# Substitutions in a nanobody designed against SEC13

The site on vertebrate protein SEC13 homolog posed a problem of mixed chemistry. Its strands and loops placed basic side chains beside aromatic and aliphatic ones, so a binder had to accommodate charge, nonpolar surface and exposed backbone together.

Target sequence: IGCNAVSWGPVMAPMGGGTPQGPCGQKPIRRFVSGGCDNLVKIWREKDGQWVEEQKLEAHSDWVRDVAWAPSIGLPISTIASCAQDGRVYVWRCEDPSGSSWVAKLLHKFGDVVWHVSWSITGSILAVSGGDNRVTLWQESQQGQWVCVSDVDKSPDGSDDQP

Starting nanobody: QVKLQESGGGLVQPGGSLRLSCASSVPVFSIDSMGWYRQAPGKQRELVAGINSGGNTNYADSVKGRFTISRDDAKNTVFLQMNSLTTEDTAVYYCNADVTRGTTLMEYWGQGTQVTVSS

In silico complex, binder last:
Amino acid sequence: IGCNAVSWGPVMAPMGGGTPQGPCGQKPIRRFVSGGCDNLVKIWREKDGQWVEEQKLEAHSDWVRDVAWAPSIGLPISTIASCAQDGRVYVWRCEDPSGSSWVAKLLHKFGDVVWHVSWSITGSILAVSGGDNRVTLWQESQQGQWVCVSDVDKSPDGSDDQP
Amino acid sequence: QVKLQESGGGLVQPGGSLRLSCASSVPVFSIDSMGWYRQAPGKQRELVAGINSGGNTNYADSVKGRFTISRDDAKNTVFLQMNSLTTEDTAVYYCNADVTRGTTLMEYWGQGTQVTVSS
Repeated sequence: IGCNAVSWGPVMAPMGGGTPQGPCGQKPIRRFVSGGCDNLVKIWREKDGQWVEEQKLEAHSDWVRDVAWAPSIGLPISTIASCAQDGRVYVWRCEDPSGSSWVAKLLHKFGDVVWHVSWSITGSILAVSGGDNRVTLWQESQQGQWVCVSDVDKSPDGSDDQP
Repeated sequence: QVKLQESGGGLVQPGGSLRLSCASSVPVFSIDSMGWYRQAPGKQRELVAGINSGGNTNYADSVKGRFTISRDDAKNTVFLQMNSLTTEDTAVYYCNADVTRGTTLMEYWGQGTQVTVSS
């Protein structure tokens, strides 16, 4: 079973950073996310020189085509986007510092395969591209709803200055 | 549990219009995505139109410009306005709702409503 995409997560401080006891004894937490033909988004963590599967995220119903871990801006929130052959894009969030409590939000159900997802440098905008050569830009509202804020490939005659 | 009930199907002449309704047993704003699929005899079920919780819509190329999906939160209902119908639109139309729970997608389906376009 093939793996189609990987994305590095940000390096995270260990739990219990308020009272470290050893000199430089704490190791940063390193994770990455993968997506593949088993329809799973998987989170991997480095432990003692080995990479172990930490989480299985099971919402997709067909091959996962791309995954992207959003950059950290100093908040203790982890955010992952995934897209798949099922035409769906999910945003996965973990506000739990231990990294164990992930929640999915379906961003949008497209009518065709979604090939790529990519976060802006700040992690505030998700770019999504599919098989119809359309690129859409998405932002989360204050109410937690995902809204398309731009359609890049569909407006040559209606051009404006939208970002 | 989410229960979906379709209505509004029937027989119509080519060039005519129909409006399908899908009533939800739960508030539609709490559902991540709702939409309409159709299945013609001998064909696979295909997405016709969808609407996410933020109000963004998506349409199959074959219906773009002729069909309009909309949502009425006060009635807990999603509508599909179908204009300029052709015989190729003949199918059973199904309402669908997608709700995420934790890390899992829960899919809910109505029983379907027949749309027949013929002279």

All structures and all gains or losses described here were computed, not measured. Each round modified the incumbent, the best design up to that point. Residues were numbered sequentially along each chain, not by an antibody scheme.

## Round 1: glutamate in place of Asp98

Our calculations indicated that glutamate in place of the binder's Asp98, in CDR3, favored complex formation. It kept the salt bridges to target Arg88 and Lys109 and added packing against Leu106 and Lys109. The extra methylene probably supplied nonpolar contact without sacrificing charge pairing. The variant became the incumbent.

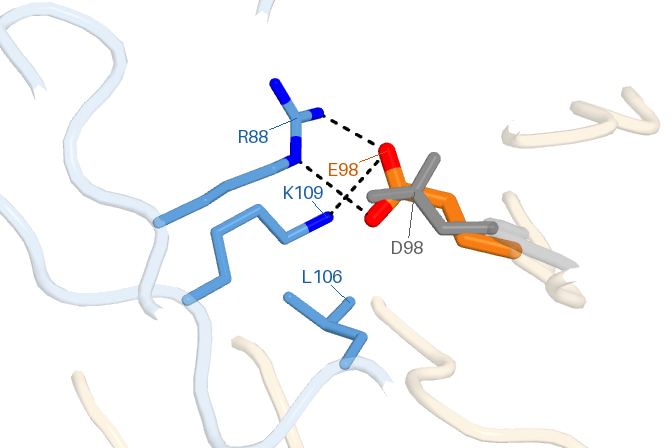
Glutamate (orange) in place of Asp98 (gray), with target Arg88, Leu106 and Lys109 (blue). Each close-up shows one of several predicted models, with close polar atoms joined by dashes; the text counts only contacts that most of the models share.

## Round 2: tryptophans in place of Ser33 and Asn58

Tryptophans in place of Ser33 (CDR1) and Asn58 (CDR2) gave a stronger predicted binder. Ser33 had only grazed the target, whereas Trp33 lay against its Leu106, His108 and Lys109 and hydrogen-bonded to the Lys109 backbone. Trp58 exchanged the asparagine's bond to that backbone for contact with target Phe110 and Gly111.

The broad rings plausibly outweighed losses elsewhere, including the hydrogen bond from binder Asn96 to Lys109. Both were carried forward, although neither could be credited alone.

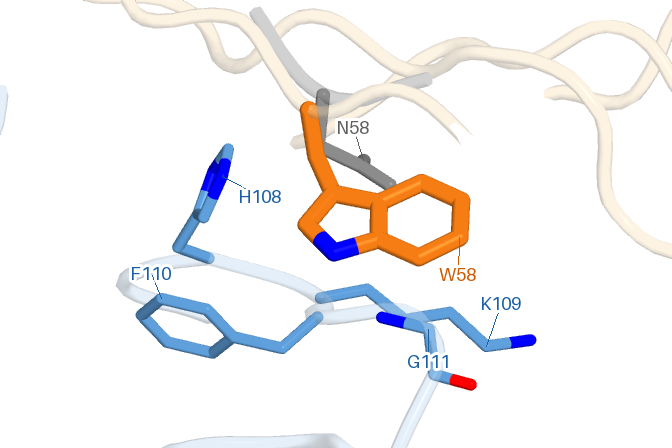
Tryptophan in place of Asn58, with target His108, Lys109, Phe110 and Gly111.

## Round 3: methionine in place of Asp32

Methionine in place of Asp32, in CDR1, seemed in the model to diminish affinity sharply. The aspartate had formed a salt bridge with target Lys105 and touched Leu106. The variant could not be placed reliably, perhaps because a neutral side chain left the lysine unpaired. Asp32 was retained.

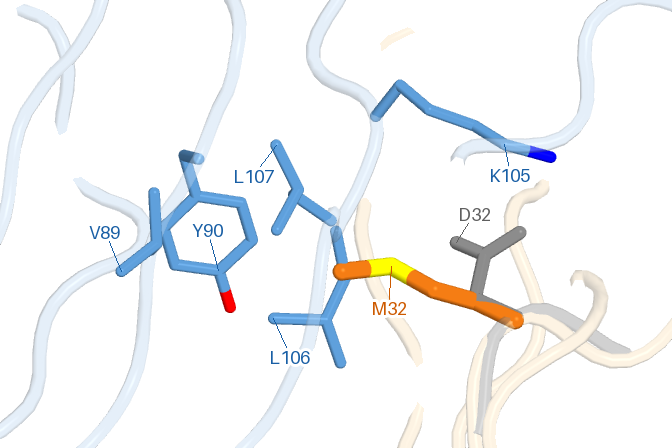
Methionine in place of Asp32, laid onto the earlier pose, with target Lys105 and Leu106.

## Round 4: asparagine in place of Gly102

The variant with asparagine in place of Gly102, in CDR3, was predicted to bind less strongly than the incumbent. The main-chain hydrogen bond to target Ala104 survived, but binder Leu105 lost contact with target Arg88. The loop may have depended on glycine's conformational freedom, and Gly102 stayed.

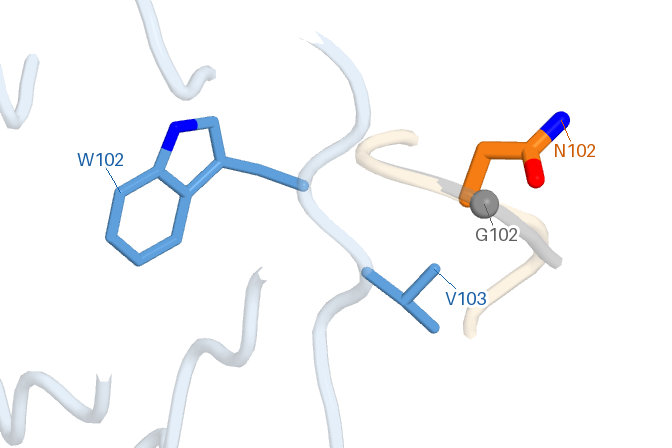
Asparagine in place of Gly102, with target Trp102 and Val103.

## Round 5: tyrosine in place of Ser53

With tyrosine in place of Ser53, in CDR2, predicted affinity was far lower. The serine had only brushed target Lys105 and Gln145, yet the variant yielded no dependable complex. The ring may have lacked room, and the substitution was discarded.

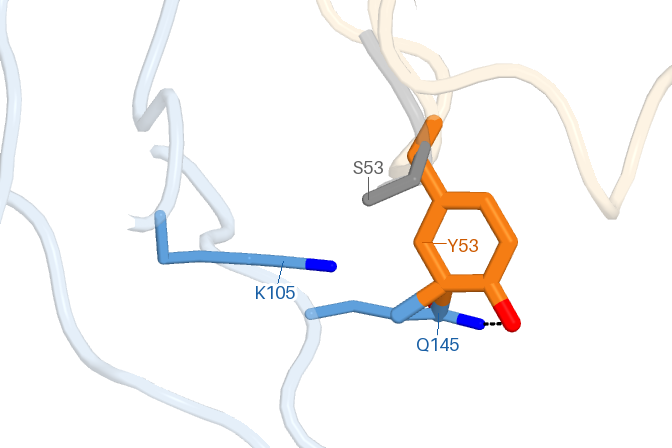
Tyrosine in place of Ser53, with target Lys105 and Gln145.

## Round 6: serine in place of Asn56, histidine in place of Trp58

Calculations indicated that serine in place of Asn56 with histidine in place of Trp58 strongly disfavored complex formation. In CDR2, Asn56 had rested against target Trp138, Val147 and Cys148 and hydrogen-bonded to the Cys148 backbone, while Trp58 had covered Phe110 and Gly111. No reliable pose emerged. Both replacements were smaller and may have covered too little surface, but their effects were inseparable. Neither was kept.

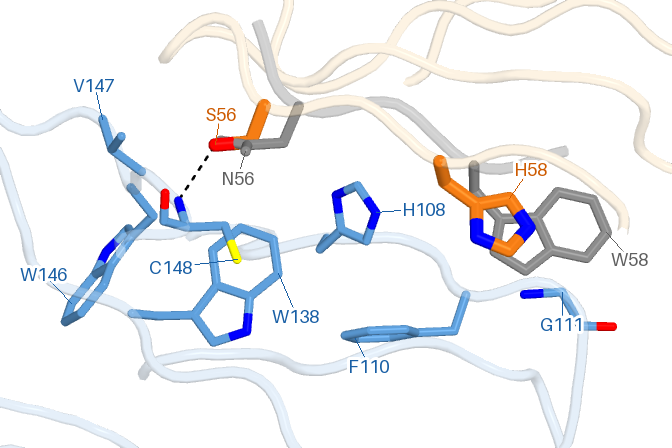
Serine and histidine in place of Asn56 and Trp58, with target Phe110, Gly111, Trp138 and Cys148.

## Round 7: lysine in place of Asn52, isoleucine in place of Gly102

Lysine in place of Asn52 (CDR2) with isoleucine in place of Gly102 gave a weaker predicted binder. Asn52 had hydrogen-bonded to the backbone of target Leu107 and Trp146 and touched His108.

The nanobody adopted a different pose. Lys52 paired with target Glu54 and bonded to Ser98 and Ser100, but lay near the like-charged Arg31. Ile102 lost the bond to target Ala104 and scarcely reached Pro97. The new contacts apparently did not compensate for the old, and the incumbent stood.

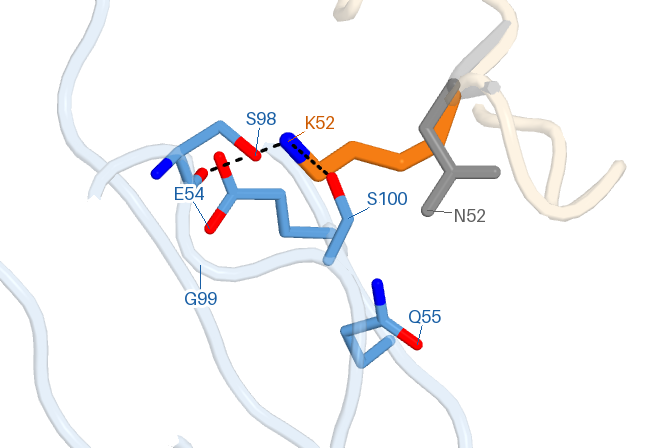
Lysine in place of Asn52, the old binder laid onto the new pose, with target Glu54, Ser98 and Ser100.

## Round 8: tryptophan in place of Asn52, valine in place of Thr100

Tryptophan in place of Asn52 with valine in place of Thr100 (CDR3) appeared to reduce modelled affinity greatly. Thr100 had contacted target Tyr90 and Ala104 and hydrogen-bonded to the Ala104 backbone.

The pose again changed. Trp52 met target Arg45, Lys47, Val52 and Glu54 and bonded to the Glu53 backbone, while Val100 met Pro97 and Ser98. Losing small polar groups that read the target backbone may have dislodged the nanobody. The pair was rejected.

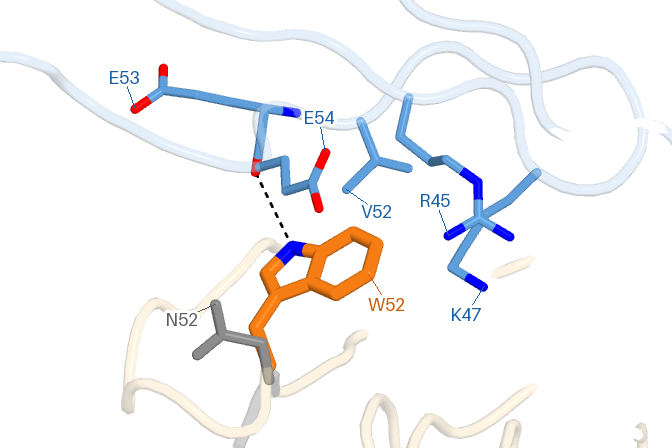
Tryptophan in place of Asn52, the old binder laid onto the new pose, with target Arg45, Lys47, Val52 and Glu54.

## Round 9: isoleucine in place of Leu105

The variant with isoleucine in place of Leu105, in CDR3, was expected to bind far less strongly. Leucine had leaned on target Arg88, whereas its isomer gave no trustworthy pose. The contacts did not explain so large an effect. The incumbent was unchanged.

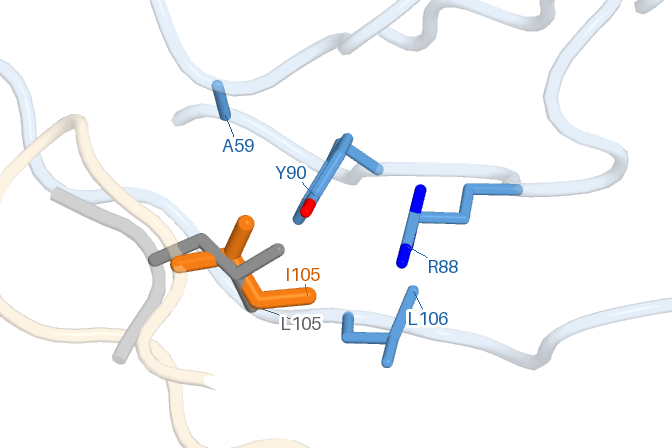
Isoleucine in place of Leu105, with target Ala59, Arg88 and Tyr90.

## Round 10: threonine in place of Trp33, aspartate in place of Glu107

With threonine in place of Trp33 and aspartate in place of Glu107 (CDR3), computed affinity was much lower. Trp33 had spanned target Leu106, His108 and Lys109, and Glu107 had formed a salt bridge with Arg88. The variant found no secure pose. Loss of the ring, the acid's shorter reach, or both could have been responsible, and neither substitution was kept.

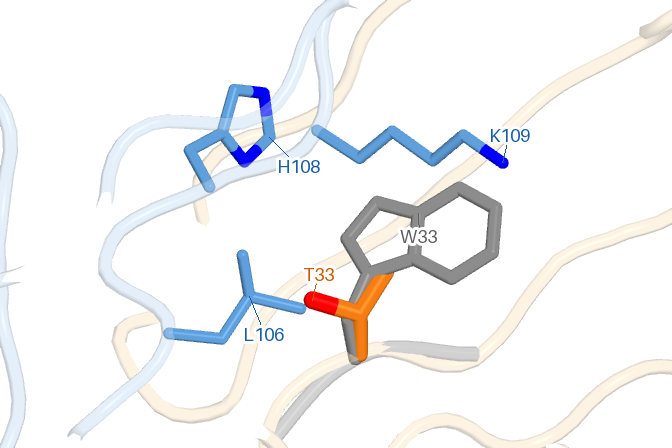
Threonine in place of Trp33, laid onto the earlier pose, with target Leu106, His108 and Lys109.

## Round 11: threonine in place of Asn56

Our calculations indicated that threonine in place of Asn56 favored complex formation. It preserved contact with target Trp138 and Cys148 and the bond to the Cys148 backbone. Contact with Val147 disappeared, as did the bond from binder Trp33 to the Lys109 backbone, so the contacts did not account for the gain. Threonine's methyl group, absent from the serine tried earlier, may have suited this nonpolar patch. The variant became the incumbent.

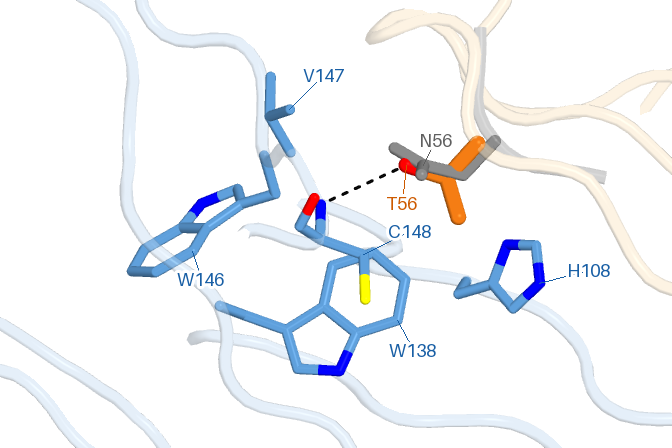
Threonine in place of Asn56, with target Trp138, Val147 and Cys148.

## Round 12: arginine in place of Ser53, threonine in place of Gly54

Arginine in place of Ser53 with threonine in place of Gly54 made a much weaker predicted binder. In the incumbent's CDR2, Ser53 had a backbone hydrogen bond with target Gln145, and Gly54 skimmed Gln145, Trp146 and Val147. No convincing complex formed in the model. As with tyrosine at position 53, added bulk may have crowded this segment. Both substitutions were dropped.

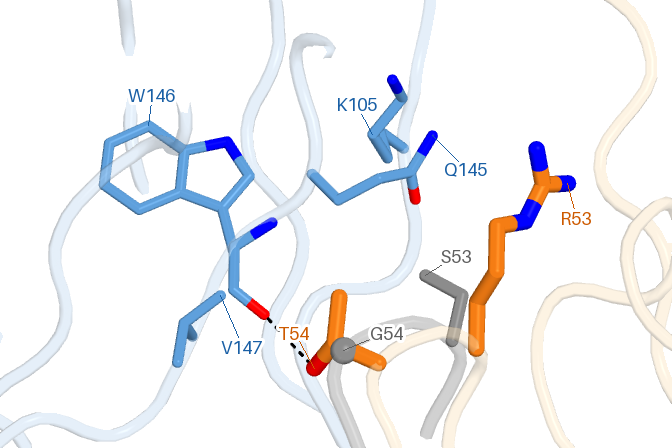
Arginine and threonine in place of Ser53 and Gly54, with target Lys105, Gln145, Trp146 and Val147.

## Round 13: proline in place of Leu105

Proline in place of Leu105 seemed to enhance computed affinity. Its contact moved from target Arg88 to Ala59. Binder Glu107 lost its salt bridge to Arg88, while a like-charge approach between binder Lys64 and target Arg134 also disappeared. Given the isoleucine result, loop shape may have mattered more than hydrophobicity, with proline restraining CDR3 favorably. Pro105 was carried forward.

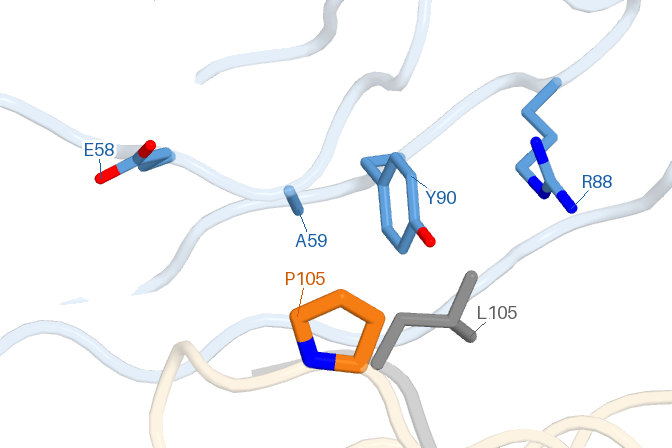
Proline in place of Leu105, with target Ala59 and Arg88.

## Round 14: tyrosine in place of Asn52

The variant with tyrosine in place of Asn52 was predicted to bind far less strongly. The asparagine had bridged the backbone of target Leu107 and Trp146, and without it no reliable pose was found. This lone substitution, together with the lysine and tryptophan variants, suggested that larger side chains could not reproduce the compact amide's hydrogen bonds. Asn52 remained.

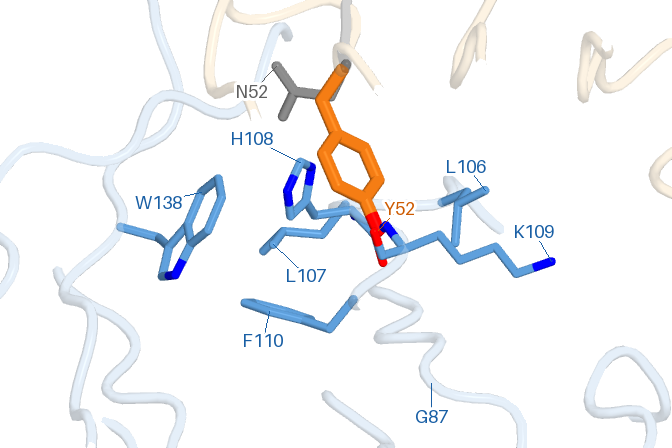
Tyrosine in place of Asn52, laid onto the earlier pose, with target Leu107, His108 and Trp138.

## Round 15: serine in place of Asp32

With serine in place of Asp32, predicted affinity was far lower. Serine still touched target Leu106 but lost the bond to its backbone and the salt bridge to Lys105. Binder Glu98 also lost its pairing with Lys109, and its new contacts with Arg88 and Tyr90 apparently did not compensate, nor did a restored Glu107 salt bridge to Arg88. Together with the methionine result, this pointed to a need for negative charge at position 32. The substitution was rejected.

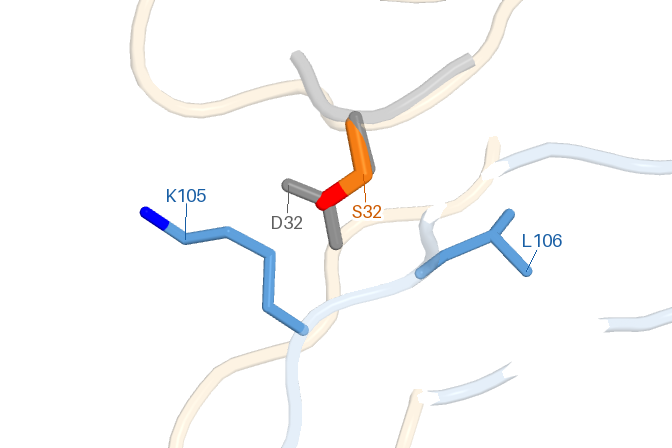
Serine in place of Asp32, with target Lys105 and Leu106.

## The final design

The best design was the incumbent from round 13, carrying Trp33, Thr56, Trp58, Glu98 and Pro105. It was predicted to bind far better than the starting nanobody, with a confidently modelled interface.

Final sequence: QVKLQESGGGLVQPGGSLRLSCASSVPVFSIDWMGWYRQAPGKQRELVAGINSGGTTWYADSVKGRFTISRDDAKNTVFLQMNSLTTEDTAVYYCNAEVTRGTTPMEYWGQGTQVTVSS

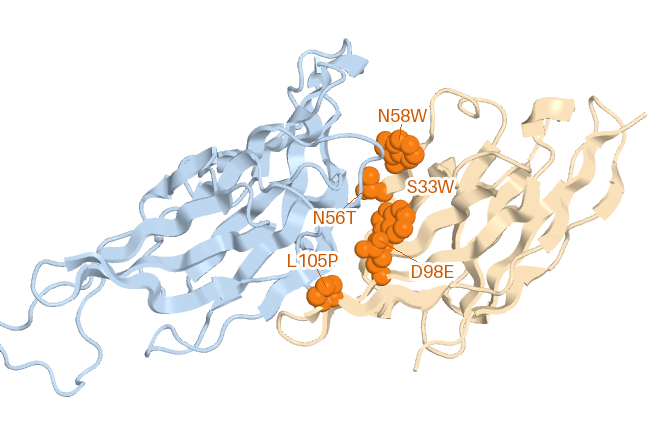
The final complex, with the target pale blue, the binder pale orange and side chains that differ from the start as orange spheres.

## What the target wanted from a binder

The predictions favored acids facing the target's basic residues: aspartate at binder position 32 for Lys105, and glutamate at 98 for Arg88 and Lys109. Tryptophans at 33 and 58, assessed only in paired substitutions, covered the stretch from target Leu106 to Gly111. Small polar residues engaged the target backbone, with Asn52 at Leu107 and Trp146, Thr56 at Cys148, and Thr100 at Ala104. Glycine at 102 and proline at 105 appeared to suit the shape of CDR3. Binder Tyr37, bonded to target Lys109, and Thr103, against target Trp92 and Trp102, completed the interface but were never varied.

The predictions argued against neutralizing position 32, enlarging positions 52, 53 or 102, and placing isoleucine at 105. Variants that shrank either tryptophan or enlarged Gly54 also fared poorly, though each carried a second substitution.